The binder covered a stretch of exposed β-strand edges and the neighbouring hydrophobic helix surface on a LysR family transcriptional regulator from Lactobacillaceae. It was a 93-residue minibinder that laid one strand between target strands and set helices alongside. All structures and binding changes here were computed, not observed in experiments.

Target sequence: MIDTYLWQELVVFAKTGTLAKTAETLHITQPSVTRGLQKLEETLGVSLFDHQPNKLTLTTIGELAVQEGEQILQRQQLAIKKIRNFADQEDVIKIASTAPGPLLLLNRLSVAQLNTTQNLLDTDNVIKSLLNNRFTGIISNQEIQNKDIESVYLGRAFYN

Starting binder: MSKGDKILKNKPKMYLILKDRKQKRLIRIAKILTDISNLEPVNKKLYEEKLNEFKEVIESGDEEKLNKFSEKMFKLYKSFGFSDISEEEYFSD

Folding the sequences together gives this model.
Amino acid sequence: MIDTYLWQELVVFAKTGTLAKTAETLHITQPSVTRGLQKLEETLGVSLFDHQPNKLTLTTIGELAVQEGEQILQRQQLAIKKIRNFADQEDVIKIASTAPGPLLLLNRLSVAQLNTTQNLLDTDNVIKSLLNNRFTGIISNQEIQNKDIESVYLGRAFYN
Amino acid sequence: MSKGDKILKNKPKMYLILKDRKQKRLIRIAKILTDISNLEPVNKKLYEEKLNEFKEVIESGDEEKLNKFSEKMFKLYKSFGFSDISEEEYFSD
């Protein structure tokens, strides 16, 4: 198991070029960066760096490790974004309407959890849009009923 | 005729079409708020107070608070003379 911060140290070193700048960027000590990169080499069982006079540089294996580290860090951020977006979708009630009036009224309430933006819908798309989870609910002047959906009386509309 | 019923007279019937009843309570409360906001004279202070309370209840994610607020809002709705939706229909699952 390789801790994510070790991949981060390697990737930042590849960008900054020095242990000192890596340490500064990550707000840790230079000895901590050195130990982290050594731990990464030890765990992978390979040499990631060439020693040159006055400079530490990546080997060809080190460059591959940087590429893999970048993808691991990106994949972690993508997973976090997907989880948060999924949670936001479940927390947000997407309401469409076959007429503009109900959308205008609901929008005036300014309730962030009620998404009514640009959700005007043709009558022919009501059932499909519910079954594919495009919308949580649809306001209509017509009842629609089948085995998977139902109509609930909401009340008489009031237009501005 | 009551003030509530007067503003809804001759307006089209609207239905909420849904696959999952989980969210219908929120939309019913939102409908009550829009109807109250259209009363003449409107009690703007009461409306804004209840709207803010609604937003707090939603943000809390607490189902029991939502149910209690829904009951409070139906009583308020009836107090303005709205008869458009029955108690049985409003609280049906």

Below, residues numbered 93 or higher are the target's and the rest are the binder's. Each mutant was made from the working design, the best at that point, and compared with it.

## L16E+D35R

In simulations of the complex, L16E+D35R bound far less favorably than the working design. L16 had rested against target G137 and made a backbone hydrogen bond with V152, while D35 only grazed R156. The mutant had no reliable placement. A charge at position 16 may have been costly to bury.

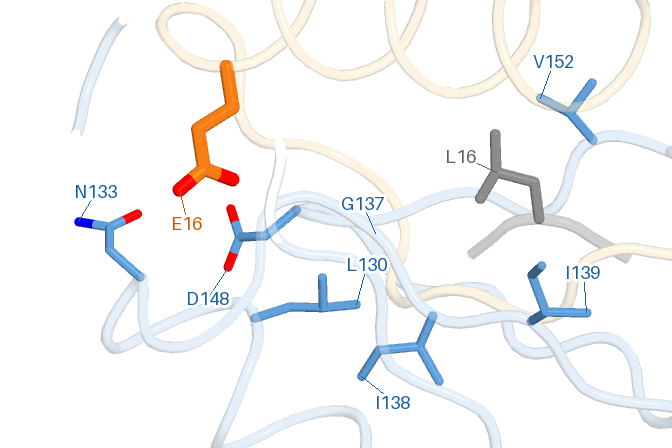
L16E laid onto the earlier pose near target G137 and V152, with the old side chain gray, the new one orange and target residues blue. Dashes in these pictures mark polar contacts in a single prediction; the text goes by what most predictions agree on, which may be fewer bonds.

## A30L+S37A

A30L+S37A was predicted to bind more weakly. The larger L30 reached target L106, A37 lost serine's faint touch on R108, and binder F54 left V111. The added bulk may have nudged the helices out of place.

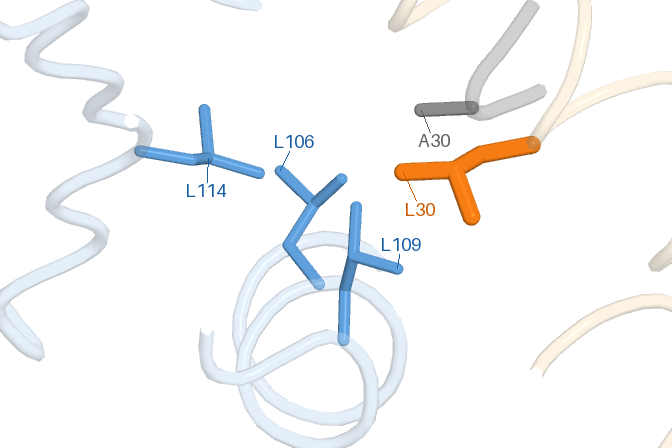
A30L beside target L106, L109 and L114.

## I17R+I27F

Predicted binding strength for I17R+I27F was much lower. R17 found hydrogen bonds to target S140, S151 and Q142 but gave up isoleucine's contacts with V126 and L130. F27 kept I95 and lost L154. The new polar bonds apparently could not repay the lost hydrophobic fit.

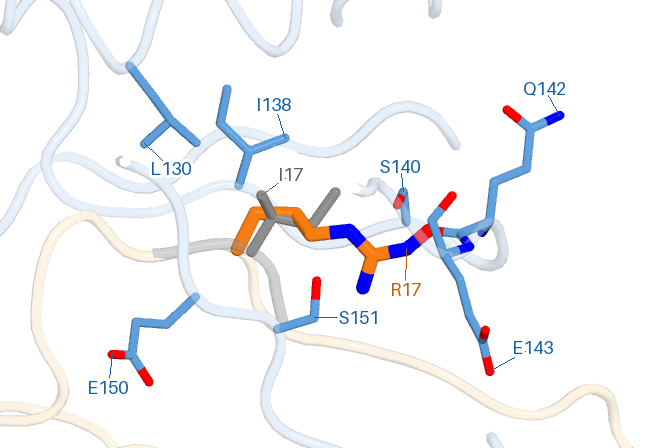
I17R among target L130, S140, Q142 and S151.

## I27S+E59N

I27S+E59N produced much weaker binding in the model. I27, on binder helix 2, had lain against target I95 and L154, whereas the small, polar S27 merely brushed the surface. N59 lost only a marginal contact with Q113, making position 27 the likelier cause.

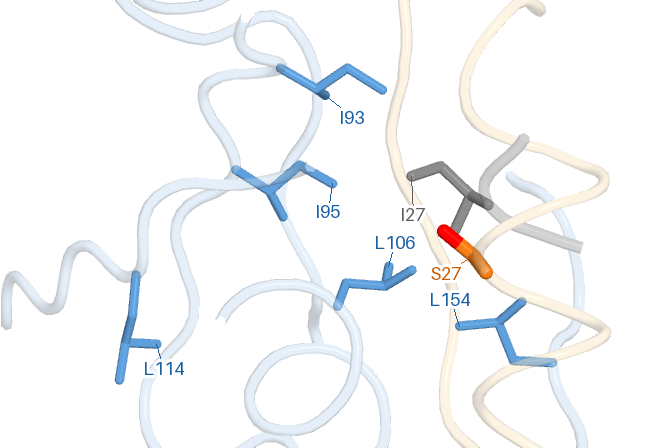
I27S near target I95, L106 and L154.

## K31Q+Y47T

K31Q+Y47T behaved as a poorer binder in the calculations. Q31 kept the hydrogen bond to the target R156 backbone but lost lysine's contacts with L154 and G155. T47, on helix 3, no longer reached L109. Both side chains were shorter and probably covered less of the target.

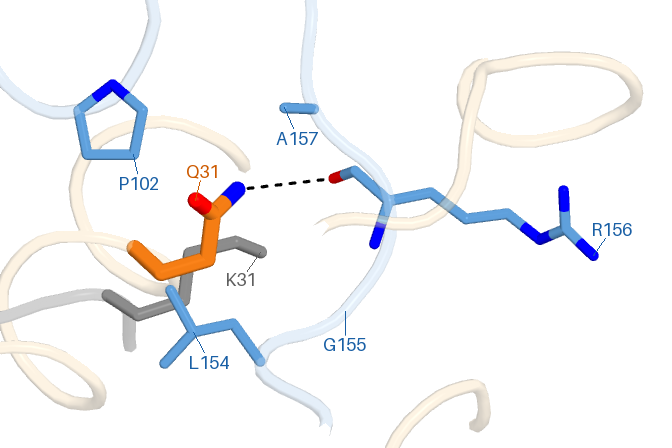
K31Q beside target L154, G155 and R156.

## K13L+Y15P

Here K13L+Y15P sharply lowered predicted binding. K13 had lain against target Y153 and R156, and Y15 had paired its backbone with S140. The binder shifted and neither replacement held a steady contact. Proline lacks a backbone NH, so it plausibly disrupted the strand pairing.

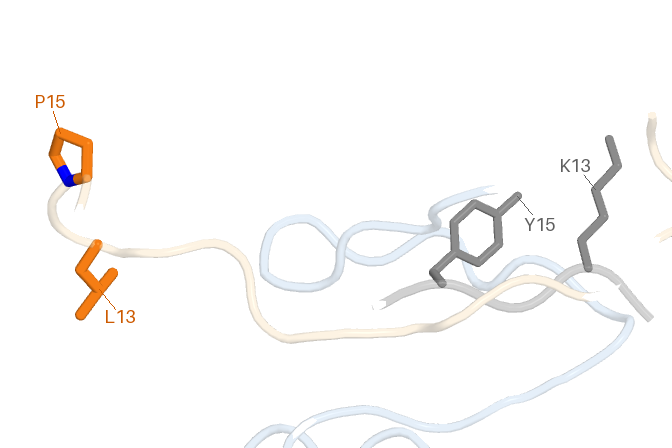
Y15P and K13L, with the old binder laid onto the new pose and no target residue close enough to draw.

## L16F+I17P

In simulations, L16F+I17P bound far less favorably. The original residues had paired their backbones with target V152 and I138, linking the binder to the strands on both sides. No dependable pose emerged. Proline in mid-strand was a likely culprit, though phenylalanine may also have been too large.

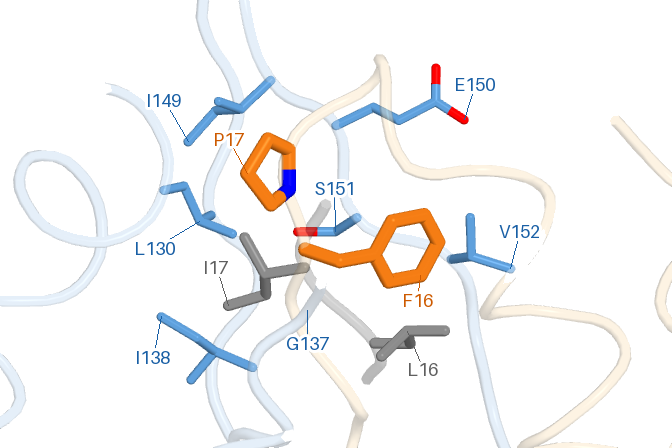
L16F and I17P laid onto the earlier pose, near target G137, I138 and V152.

## P12D+K31R

P12D+K31R was predicted to bind more strongly and became the working design. D12 kept the backbone bond with target A157 but lost proline's packing there. R31 bonded to the Y153 backbone, leaving lysine's partners L154, G155 and R156. The pose shifted, bringing Y15 and I17 against S151 and L16 against L154. A better-seated strand may explain the gain, which could not be assigned to either mutation.

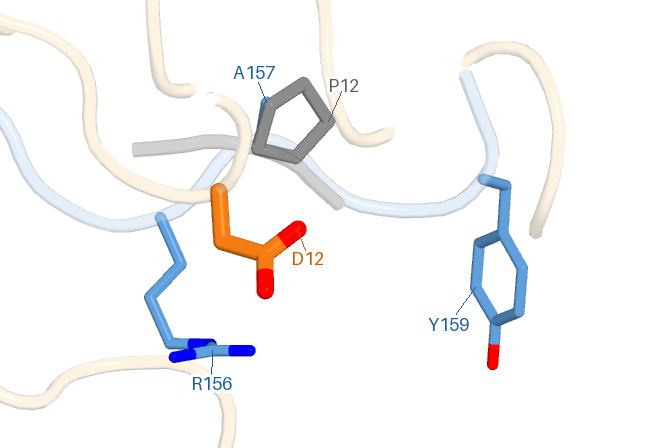
P12D beside target R156, A157 and Y159.

## D5E+K9R

Computed binding strength for D5E+K9R was about level with the working design, which was retained. Position 5 had no steady target contact with either residue, and R9 only skimmed R156. Both mutations preserved charge at the fringe of the interface.

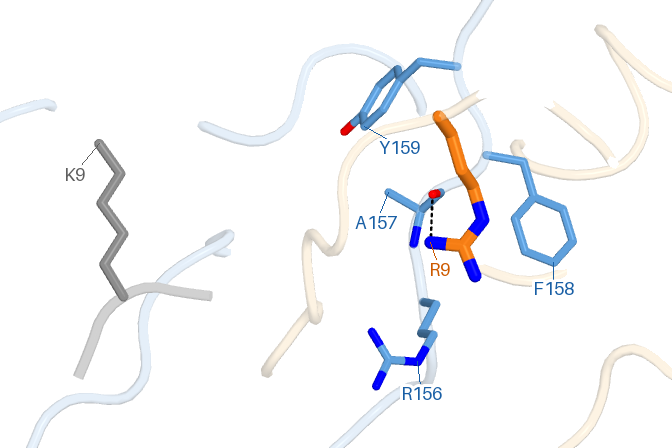
K9R near target R156 and F158, with the old binder laid onto the new pose.

## L16R+I58T

L16R+I58T produced much weaker predicted binding. L16 had contacted target G137 and L154, and I58 had covered V111 and L114. The model could not settle on a pose. Both mutations put polar groups where hydrocarbon had fitted, so either could have been responsible.

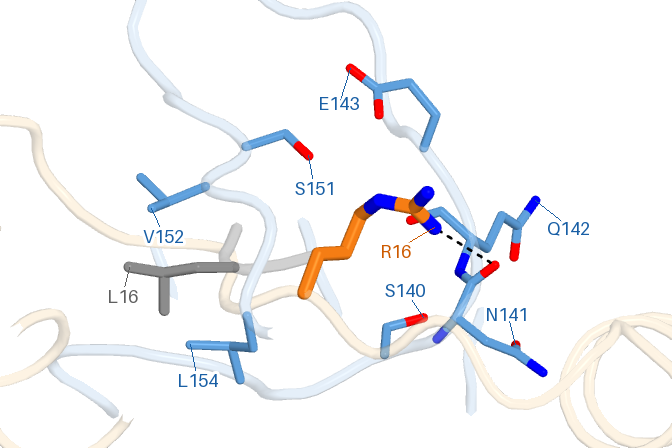
L16R near target S151, V152 and L154.

## R31L+I58D

R31L+I58D behaved as a weaker binder in the model. L31 touched target L154 but could not make arginine's hydrogen bond to Y153. D58 stayed against V111 and bonded to the A112 backbone, yet lost L114. Aspartate probably suited this greasy loop poorly, although the change at 31 may also have mattered.

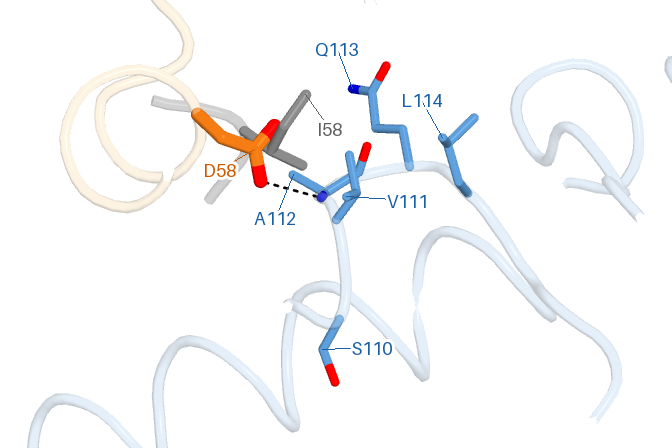
I58D beside target V111, A112 and L114.

## G4N+Y47L

Here G4N+Y47L kept predicted binding roughly steady and was not adopted. Position 4 stayed clear of the target. L47 weakened tyrosine's contact with L105, while binder S37 moved against that residue. The aromatic ring seemed dispensable.

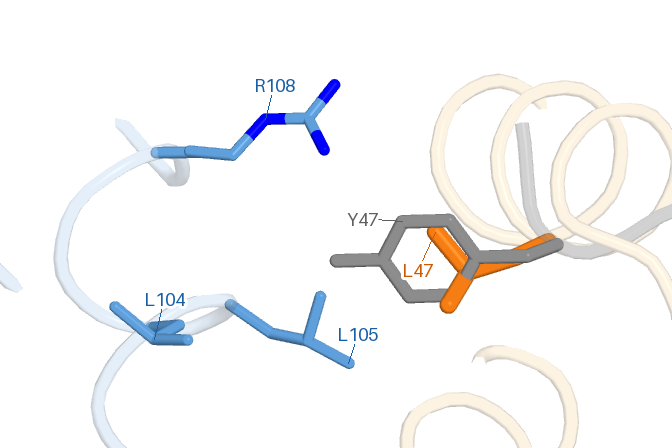
Y47L near target L105 and R108.

## D12Y+M14I

In simulations, D12Y+M14I bound about as favorably as the working design and was set aside. Y12 added contacts with target N141 and Y159, and I14 exchanged S140 for L154. The backbone bonds to L154, G155 and A157 all survived, which may have mattered more than side-chain identity.

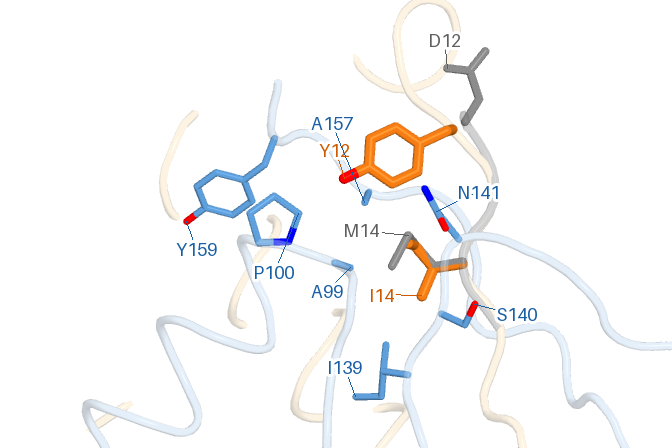
M14I and D12Y near target N141, A157 and Y159.

## I7M+Y15H

I7M+Y15H was predicted to bind about as strongly and was not kept. M7 reached target F158. H15 lost S151 and V152 but held Q142, E143, Y153 and the backbone bond with S140. Unlike proline, a smaller aromatic residue left the strand paired.

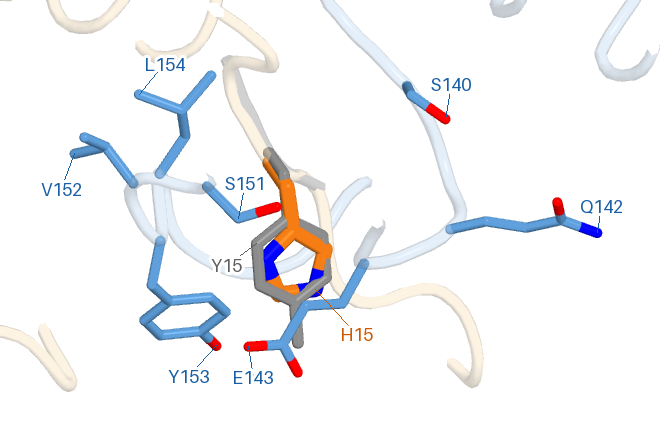
Y15H among target S140, Q142, E143 and Y153.

## D12P+L33M

Predicted binding strength for D12P+L33M was higher, and it became the working design. The restored P12 kept its bond with target A157 and now lay against N141 and Y159. M33 retained leucine's partners L105, L106 and I139 and added L109. Long, flexible methionine may have filled this hydrophobic patch better, though it was not tested alone.

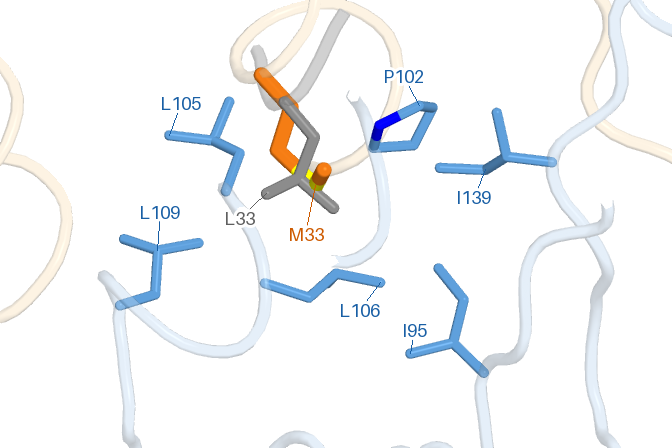
L33M among target L105, L106, L109 and I139.

## K13R+D84F

K13R+D84F left computed binding essentially unaltered and was not carried forward. R13 kept lysine's contacts with target Y153 and R156, including the like charge near R156. F84 still bonded through its backbone to Y153 but lost G155 and the hydrogen bond to R156. The aspartate evidently was not essential.

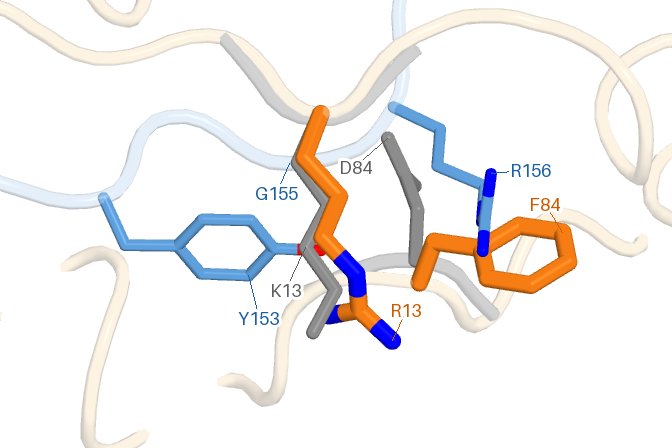
K13R and D84F beside target Y153, G155 and R156.

## L16W+K19F

L16W+K19F behaved as a far poorer binder in the model. The strand slipped out of register. W16 paired with target S140, formerly Y15's partner, and F19 paired with E150, formerly L18's, abandoning lysine's contacts with L130, L131 and N133. Tryptophan may have been too bulky for the leucine site.

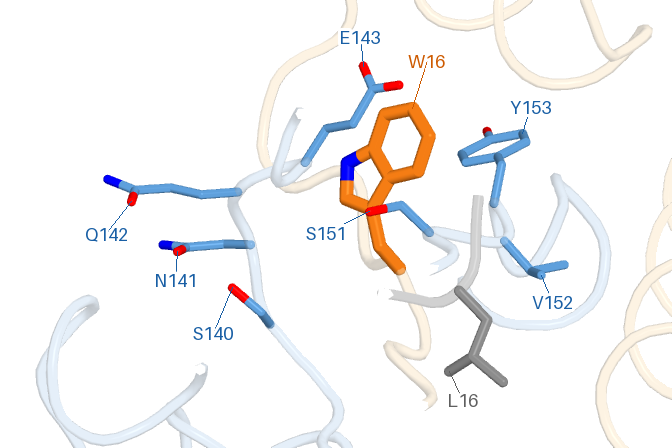
L16W near target S140, Q142 and V152, with the old binder laid onto the new pose.

## L18T+K55L

Here L18T+K55L greatly lowered predicted binding. T18 kept the backbone pairing with target E150 and bonded to T136, but lost leucine's packing against E150. L55 moved from V111 to L109, and binder K11, P12 and M14 lost contacts with A157, Y159 and L154 respectively. These changes did not clearly explain so large a drop.

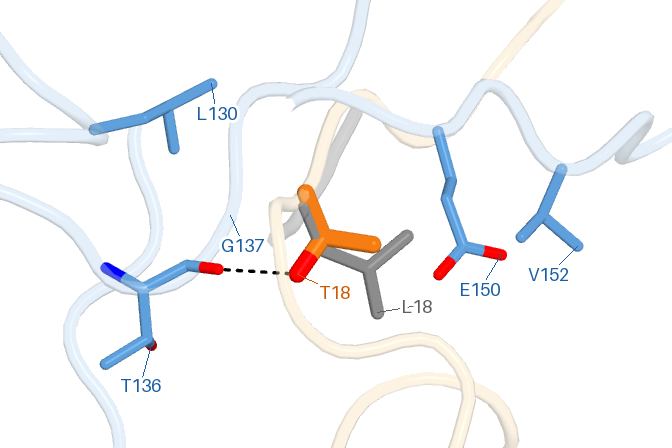
L18T near target T136, E150 and V152.

## The resulting design

The best design came from D12P+L33M. Because position 12 had returned to proline, it differed from the start only by K31R+L33M. It was predicted to bind far better than the start, with a confidently modelled interface.

Final binder: MSKGDKILKNKPKMYLILKDRKQKRLIRIARIMTDISNLEPVNKKLYEEKLNEFKEVIESGDEEKLNKFSEKMFKLYKSFGFSDISEEEYFSD

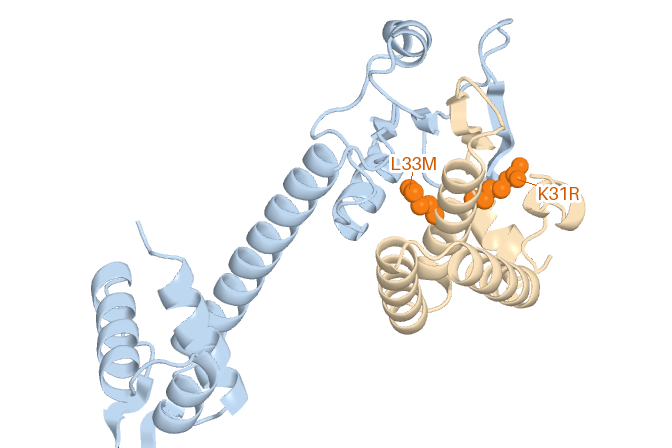
The whole final complex, with the target pale blue, the binder pale orange and the side chains that differ from the start as orange spheres.

## What the target favored

Mutations were always made in pairs, so preferences at single positions remained inferences. The predictions favored an unbroken binder strand from 13 to 18, paired with target I138 and S140 on one side and E150, V152, L154 and G155 on the other. Within it they favored medium aliphatic residues: L16 against G137 and L154, I17 against V126, L130 and I144, and L18 beside E150. Position 14 accepted methionine or isoleucine, and 15 accepted tyrosine or histidine.

On the helices, the predictions favored I27, a small residue at 30, arginine at 31, methionine at 33 against the L105, L106 and L109 patch, and a hydrophobic residue at 58 against V111 and L114. Positions 4, 5, 7, 9, 12 and 84 tolerated the replacements tried. The changes to avoid, as modelled, were proline at 15 or 17, charged or aromatic residues at 16, arginine at 17, much smaller or larger residues at 27, and polar residues at 58.